Interviewer: What is the target, and where does the binder sit?

Designer: It is a bacterial protein annotated as dihydrolipoamide dehydrogenase, possibly just one domain. A helical minibinder lies across several strands, their neighbouring loops and a helical stretch. Every structure and binding outcome here is computed, not measured.

Interviewer: The target sequence is MKKLPLLFTFCAFVLLSSCTGPVGPPGYSGLGQVFEATANFNPGNSYSRLVTFPSDIVVYESDVVLVYLLEDVVDGNIDVWSQLPQTYFLNQGTLLYTFDHTYIDVNIFLDANFNLNTLGVEYTDNQIFRIAILPAEYANSNLSMNELMNKIQLEASDIQLLSN

The starting binder, our first parent sequence, is QSARERRNKVRFLLFLKKFHRYRLARGITGPPTEADFLEFLEKSKLSPEEKAIMLRHADRYFAQ

In silico complex, binder last:
């Protein structure tokens, strides 16, 4: 009698572990992938941030890549994410945050109709991006960061912070 | 530099962006002063803790 309840508990624990499936890499939910990267834009890096995908993930050429810029933090702790490309009309002229990608990397970069060396630190320093890699069915989706995270069942605390 | 310090610098840079864009939207010209920034900060809806973060970073930023 006592041995049977103990065996049943062990089998239930094993079944629960099996039902959760294998643990993927950080920032990976099996439904999509989200990474966070910090960029410091300067002449030395041509005002660009090249983000190489972790070698332990598979990215297909058909995957959708979305990039979000941290635009603001409101009410003390609510992050405002803006999907790239983003355009700013400044005193100097027009500034663009944009990106391109391959199946191995994402390049996030600035472009402008004025000399980027006149740009203030609020546009060049410690810029926070989230990079989402999703199945092709998400093409042309207008997903907010919250909608995306819900769809891929990923918590903000699980996002992998990529090193500079 | 701690993760908290990096986050506070990011928060300051985001607020500085708001300050400059606020001035631009209102056609305010000329170099901003620390006094201009402090007035903008006082009128903001930031918590006292957040305002303290902005003040510390503003001292360093405007001292350059």
């Amino acid at each position: 009698m006592k041995k049977l309840p103990l065996l049943f508990t062990f089998c239930a624990f094993v079944l629960l572990s099996s039902c959760t499936g294998p643990v993927g890499p950080p920032g990976y939910s099996g439904l999509g992938q989200v990474f966070e990267a910090t960029a410091n834009f300067n002449p030395g890096n041509s005002y660009s941030r090249l983000v190489t995908f972790p070698s332990d993930i598979v990215v297909y050429e058909s995957d959708v890549v979305l990039v979000y810029l941290l635009e603001d933090v409101v009410d003390g702790n609510i992050d405002v994410w803006s999907q790239l490309p983003q355009t700013y009309f400044l005193n100097q002229g027009t500034l663009l945050y944009t990106f391109d990608h391959t199946y191995i990397d994402v390049n996030i970069f600035l472009d402008a109709n004025f000399n980027l060396n006149t740009l203030g630190v609020e546009y060049t320093d410690n810029q926070i991006f989230r990079i989402a890699i999703l199945p092709a069915e998400y093409a042309n989706s207008n997903l907010s960061m919250n909608e995306l995270m819900n769809k891929i069942q990923l918590e903000a605390s699980d996002i992998q912070l990529l090193s500079n | 530099q701690s993760a908290r310090e990096r986050r506070n610098k990011v928060r300051f840079l985001l607020f500085l962006k708001k300050f400059h864009r606020y001035r631009l939207a209102r056609g305010i010209t000329g170099p901003p002063t620390e006094a201009d920034f402090l007035e903008f900060l006082e009128k903001s809806k930031l918590s006292p803790e957040e305002k303290a973060i902005m003040l510390r970073h503003a001292d360093r930023y405007f001292a350059q």

What touches what?

Designer: The binder's first helix supplies most of the contacts. Its L13 nestles among target V121, E122, D125 and N126, its L14 meets target L70 and D72, and its R21 and L24 reach the target stretch from Y88 to N91.

Interviewer: All swaps are in the binder. Does V10T make it weaker?

Designer: No, predicted binding is about the same, so the parent sequence stays. Valine rests against target I128. Threonine keeps that contact and hydrogen-bonds to target N126, including its backbone, but binder L13 loses touch with N126. The changes may offset each other.

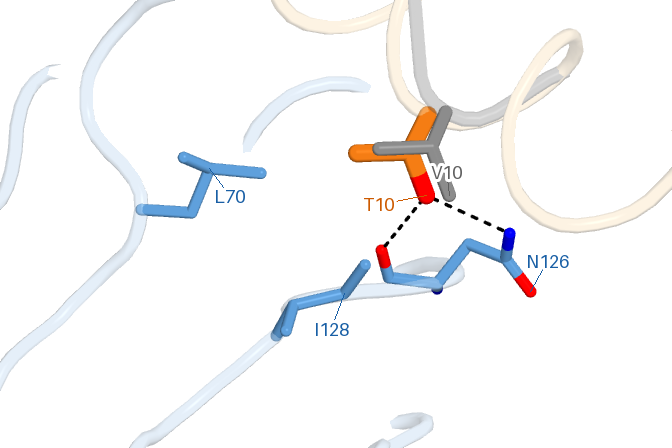
V10T, with the old side chain gray, the new one orange, and target L70, N126 and I128 blue. The close-ups each come from a single predicted structure, whose polar contacts are dashed; only those that persist from model to model count as bonds in the text.

Interviewer: Is L16R a favourable change?

Designer: No, it is predicted to be very unfavourable. Leucine lies against target E122, whereas the mutant cannot be placed reliably. Arginine might seem a natural partner for glutamate, but this spot may need a compact, nonpolar side chain.

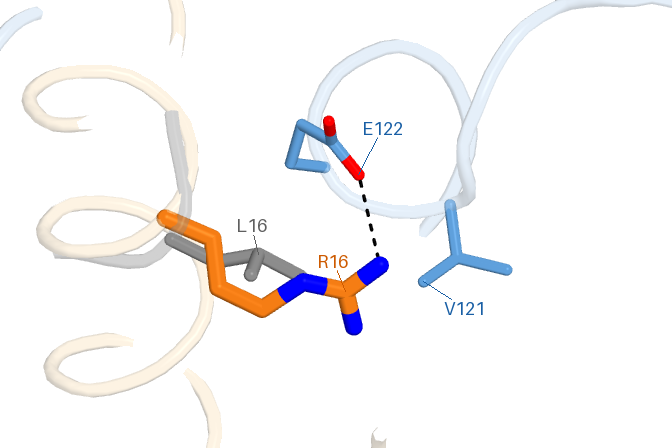
L16R beside target V121 and E122.

Interviewer: Does the mutant with R11K and L16N lose or gain affinity?

Designer: It loses a great deal of predicted affinity. Lysine keeps arginine's hydrogen bond to the backbone of target G76 and adds contact with V73, while asparagine still touches target E122. This pair alone cannot show which swap is responsible.

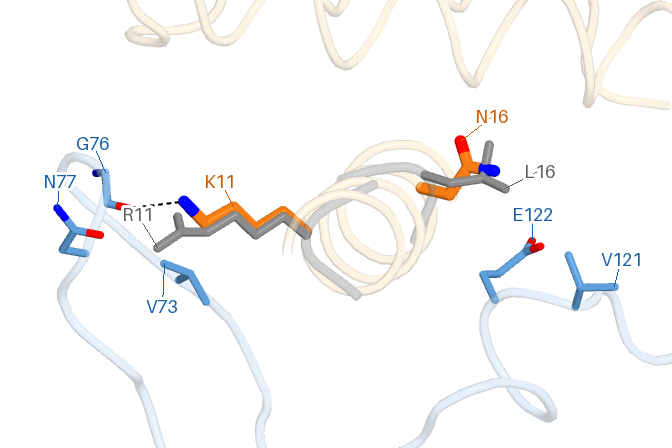
R11K and L16N with target V73, G76, N77, V121 and E122.

Interviewer: True or false: compared with the parent sequence, L16N alone changes binding very little.

Designer: False; modelled binding deteriorates sharply, so this swap could account for the previous loss. Contact with target E122 survives, and binder K17 even gains a hydrogen bond to target Q127. The contacts don't explain the drop. Asparagine is more polar than leucine and a poorer helix former, and either could matter.

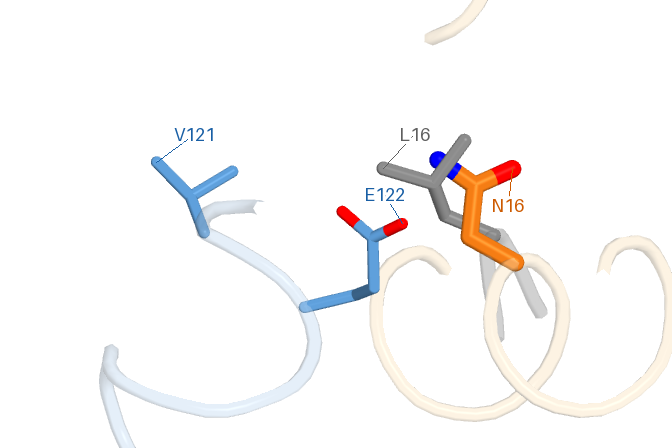
L16N next to target V121 and E122.

Interviewer: Does R11I weaken the binder?

Designer: No, computed binding is essentially unchanged, and the swap is not kept. Arginine's hydrogen bond to the backbone of target G76 disappears, and isoleucine finds no lasting partner. That suggests the bond contributes little.

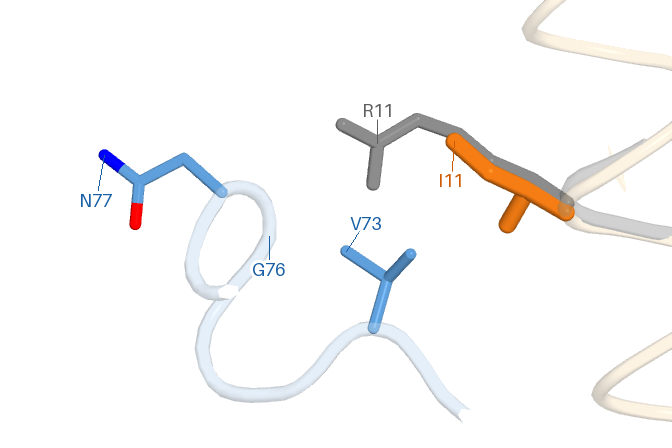
R11I near target V73, G76 and N77.

Interviewer: Could you say whether K18R is favourable?

Designer: It is predicted to be neutral, so lysine stays. Both side chains form a salt bridge with target D72. Arginine adds a hydrogen bond to the backbone of target V73, while binder L24 loses contact with target L90. Preserving the positive charge may be what counts.

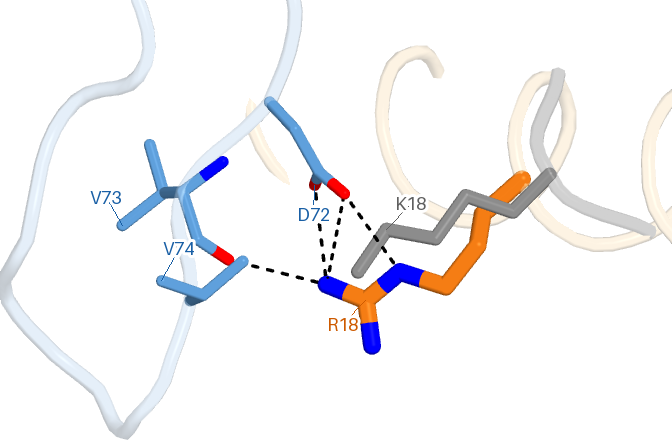
K18R with target D72, V73 and V74.

Interviewer: Does R21Y lose or gain affinity?

Designer: It loses affinity in the prediction. Tyrosine leans on target Y88 as arginine does, but binder L24 no longer meets target L90. Two aromatic rings can pair well, yet a rigid ring here may disturb the fit of the next helical turn.

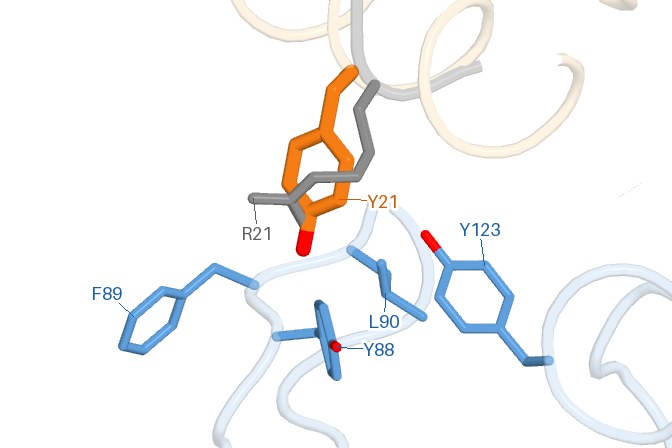
R21Y among target Y88, F89, L90 and Y123.

Interviewer: True or false: L13E makes little difference to binding.

Designer: False; predicted binding deteriorates severely. Leucine fits among target V121, E122, D125 and N126, while the mutant has no dependable bound arrangement. Burying a negative charge beside two acidic residues is probably costly.

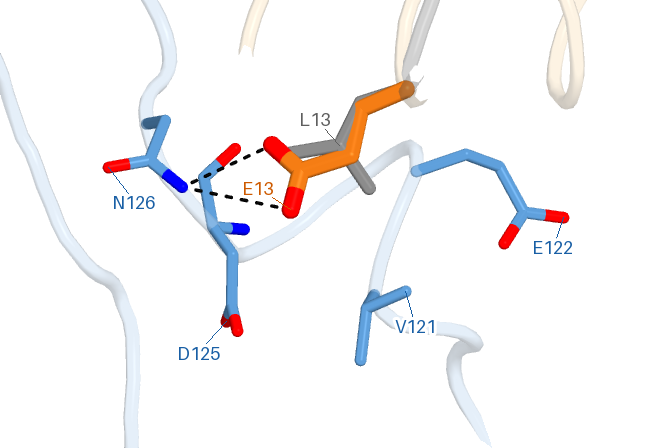
L13E with target V121, E122, D125 and N126.

Interviewer: Do H20N and R21L together make a weaker binder?

Designer: No, a stronger one by prediction, and this mutant becomes the parent sequence. Asparagine keeps histidine's hydrogen bond to target E122, and leucine takes over arginine's contact with target Y88. Binder K17 gains a hydrogen bond to Y88, while binder K18 sits less snugly against target D72. Leucine may suit the aromatic surface, but neither swap is tested alone on that parent sequence, so the credit belongs to the pair.

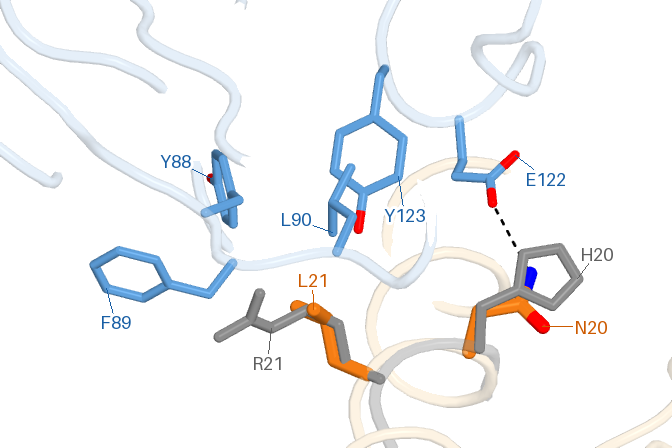
H20N and R21L with target Y88, F89, L90, E122 and Y123.

Interviewer: Is combining R7T with L13F favourable?

Designer: No, the computed result is strongly unfavourable. Binder position 7 has no stable target contact before or after. Phenylalanine keeps leucine's contacts with target V121, D125 and N126 but loses E122, and binder R6 forms new salt bridges with target E36 and D79. The larger ring may shift the helix, though R7T could also contribute.

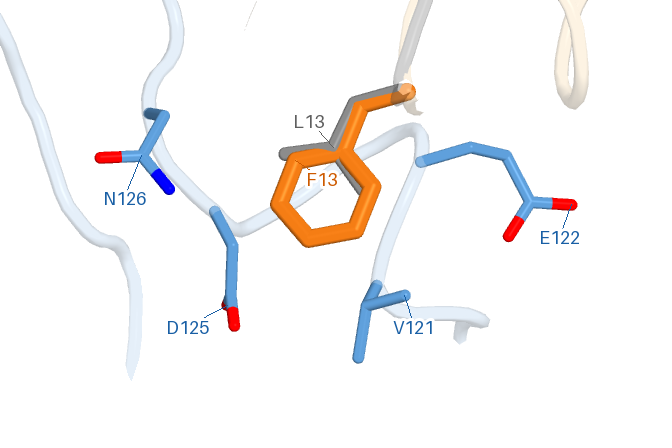
L13F against target V121, E122, D125 and N126.

Interviewer: Does the mutant carrying L14F and L24I lose or gain affinity?

Designer: Its expected affinity falls a long way. Phenylalanine touches target L70, E71 and D72 just as leucine does, and isoleucine still meets target L90. Elsewhere, binder K9 gains a hydrogen bond to target N126, binder L13 loses contact with that residue, and binder R11 loses a hydrogen bond to target N77. The altered shapes may unsettle the helix, but I cannot separate their effects.

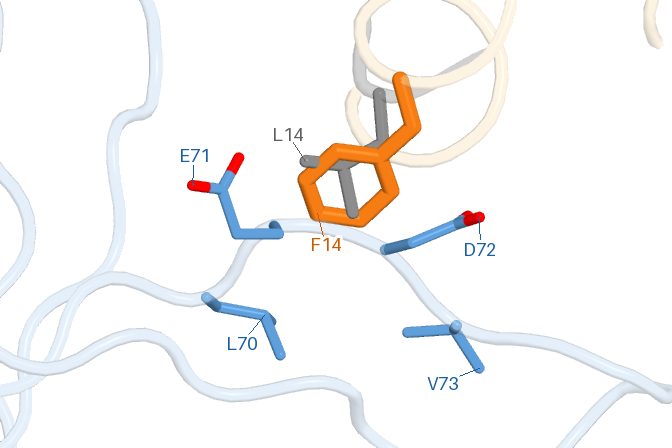
L14F beside target L70, E71, D72 and V73.

Interviewer: True or false: K18M leaves binding much as it is.

Designer: False; modelled binding deteriorates. Lysine's salt bridge with target D72 is gone, and methionine only grazes target E71 and D72. Since arginine is tolerated here, the likely requirement is positive charge rather than length alone.

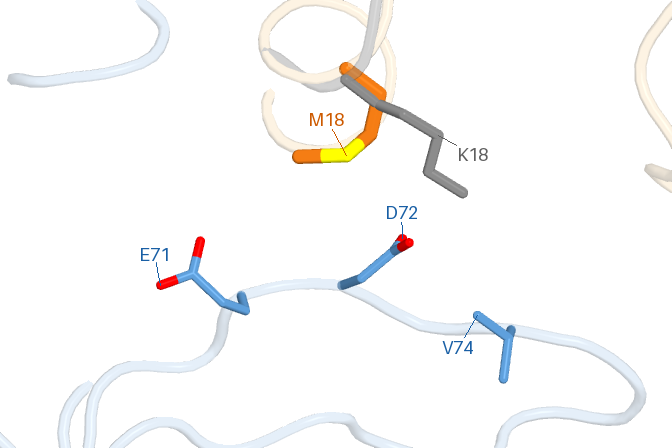
K18M near target E71, D72 and V74.

Interviewer: Does L13K make the binder weaker?

Designer: Yes, far weaker in the prediction. Leucine's fit among target V121, E122, D125 and N126 gives way to an uncertain placement of the binder. With both charges faring badly, this pocket seems to need a nonpolar occupant despite its acidic residues.

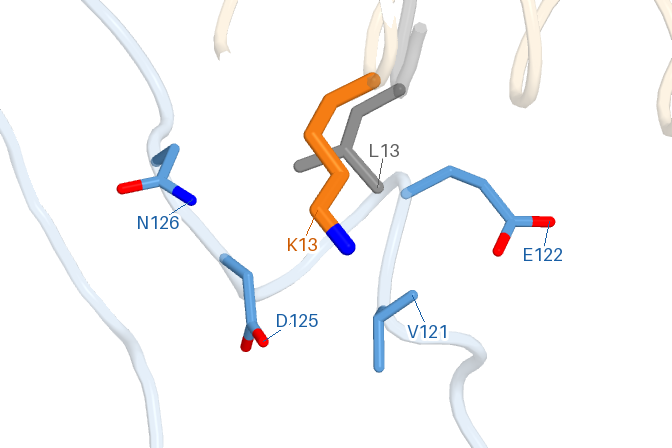
L13K with target V121, E122, D125 and N126.

Interviewer: Would you call K17E with L21Y favourable?

Designer: No, it is predicted to be highly unfavourable, and no convincing complex emerges. In the parent sequence, K17 forms a salt bridge with target E71, hydrogen-bonds to Y88 and lies along E122 and Y123, while binder L21 rests on Y88. Glutamate would probably repel those acidic neighbours. However, tyrosine at binder position 21 is also unfavourable in the starting design, so both swaps may contribute.

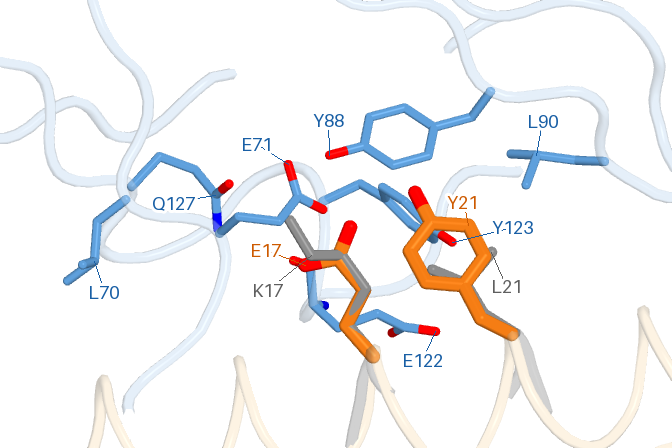
K17E and L21Y, laid onto the parent sequence's pose, with target residues including E71, Y88, E122 and Y123.

Interviewer: Does R4Q lose or gain affinity?

Designer: Neither, as computed, and the parent sequence stays. Arginine and glutamine both lack a persistent target contact this early in the first helix, which probably explains the indifference.

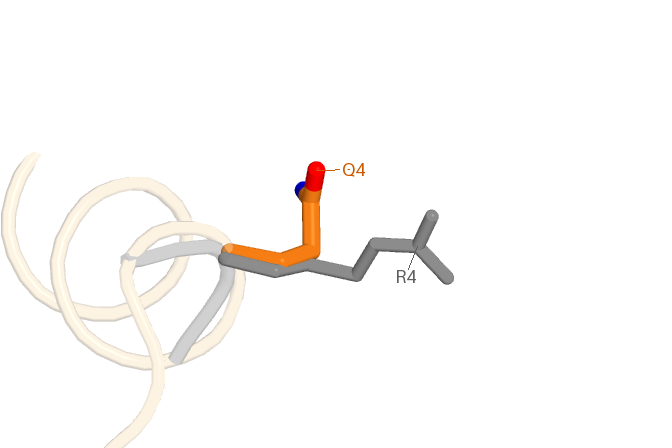
R4Q, with no target residue close enough to be drawn.

Interviewer: True or false: L24V changes binding very little.

Designer: False; predicted binding improves, and this mutant becomes the parent sequence. Valine touches target L90 as leucine does. Binder N20 moves its hydrogen bond from target E122 to Y123 and settles against that tyrosine. Binder K18 regains close contact with target D72, although binder R11 loses its bond to target N77. The smaller side chain may let the helix seat better.

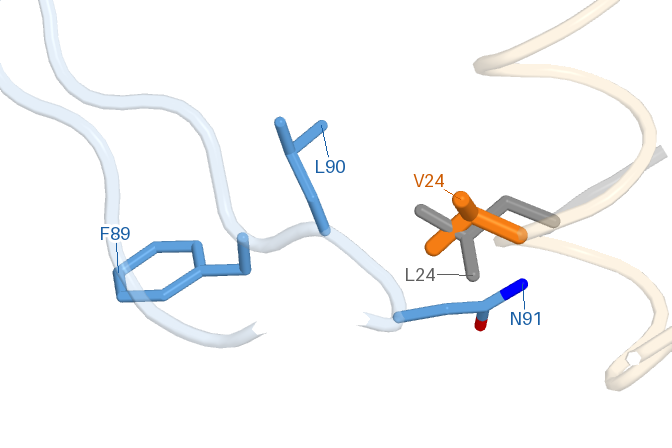
L24V beside target F89, L90 and N91.

Interviewer: Do L21R and Y61V together weaken the binder?

Designer: Yes, modelled binding is much weaker. Arginine loses leucine's contact with target Y88, and valine, in the third helix, gives up tyrosine's faint touch on target V121. Binder K17 loses both its salt bridge with target E71 and its hydrogen bond to Y88, bonding to target Q127 instead. This fits the idea that binder L21 helps organise that region, but Y61V may share the blame.

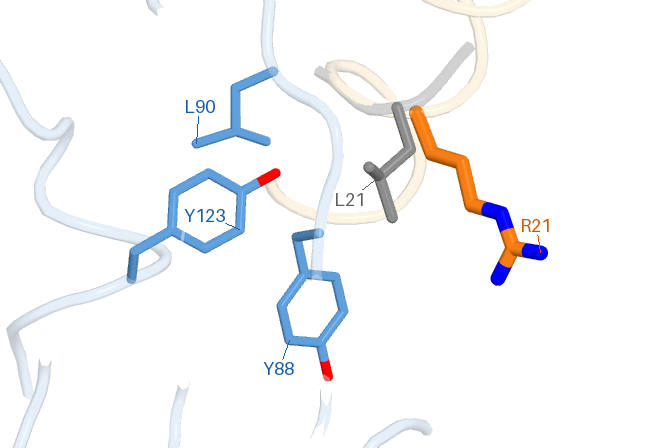
L21R near target Y88, L90 and Y123.

Interviewer: Which design comes out best overall?

Designer: The one carrying H20N, R21L and L24V. It is predicted to bind far better than the start, with a confidently modelled interface. Its sequence is QSARERRNKVRFLLFLKKFNLYRVARGITGPPTEADFLEFLEKSKLSPEEKAIMLRHADRYFAQ

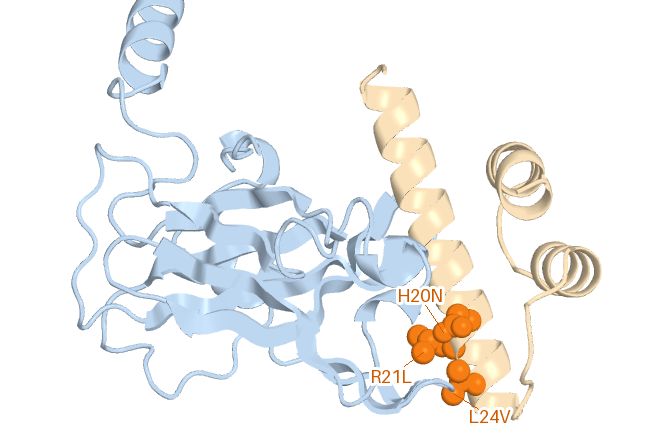
The final complex, with the target pale blue, the binder pale orange, and the side chains that differ from the start as orange spheres.

Interviewer: So what does this target want from a binder?

Designer: The predictions favour a helix with a nonpolar face and well-placed positive charges. Leucine suits binder position 13, in the pocket of target V121, E122, D125 and N126, and position 16, against target E122. Binder L14 covers target L70 and D72, though it is never varied alone. Binder K17 links target E71 and Y88, and position 18 prefers lysine or arginine opposite target D72.

Further along, they favour binder N20 and L21 as a pair, against target Y123 and Y88 respectively, and a compact valine at position 24 against target L90. Binder positions 4, 10 and 11 tolerate the single swaps tried.

They argue against either charge at binder position 13, arginine or asparagine at 16, losing the charge at 18, and tyrosine at 21. Phenylalanine at 13 or 14 and glutamate at 17 are suspect too, though seen only in paired swaps. An acidic neighbour on the target does not always call for a positive partner: beside target E122, binder positions 13 and 16 fare best in the predictions as leucine.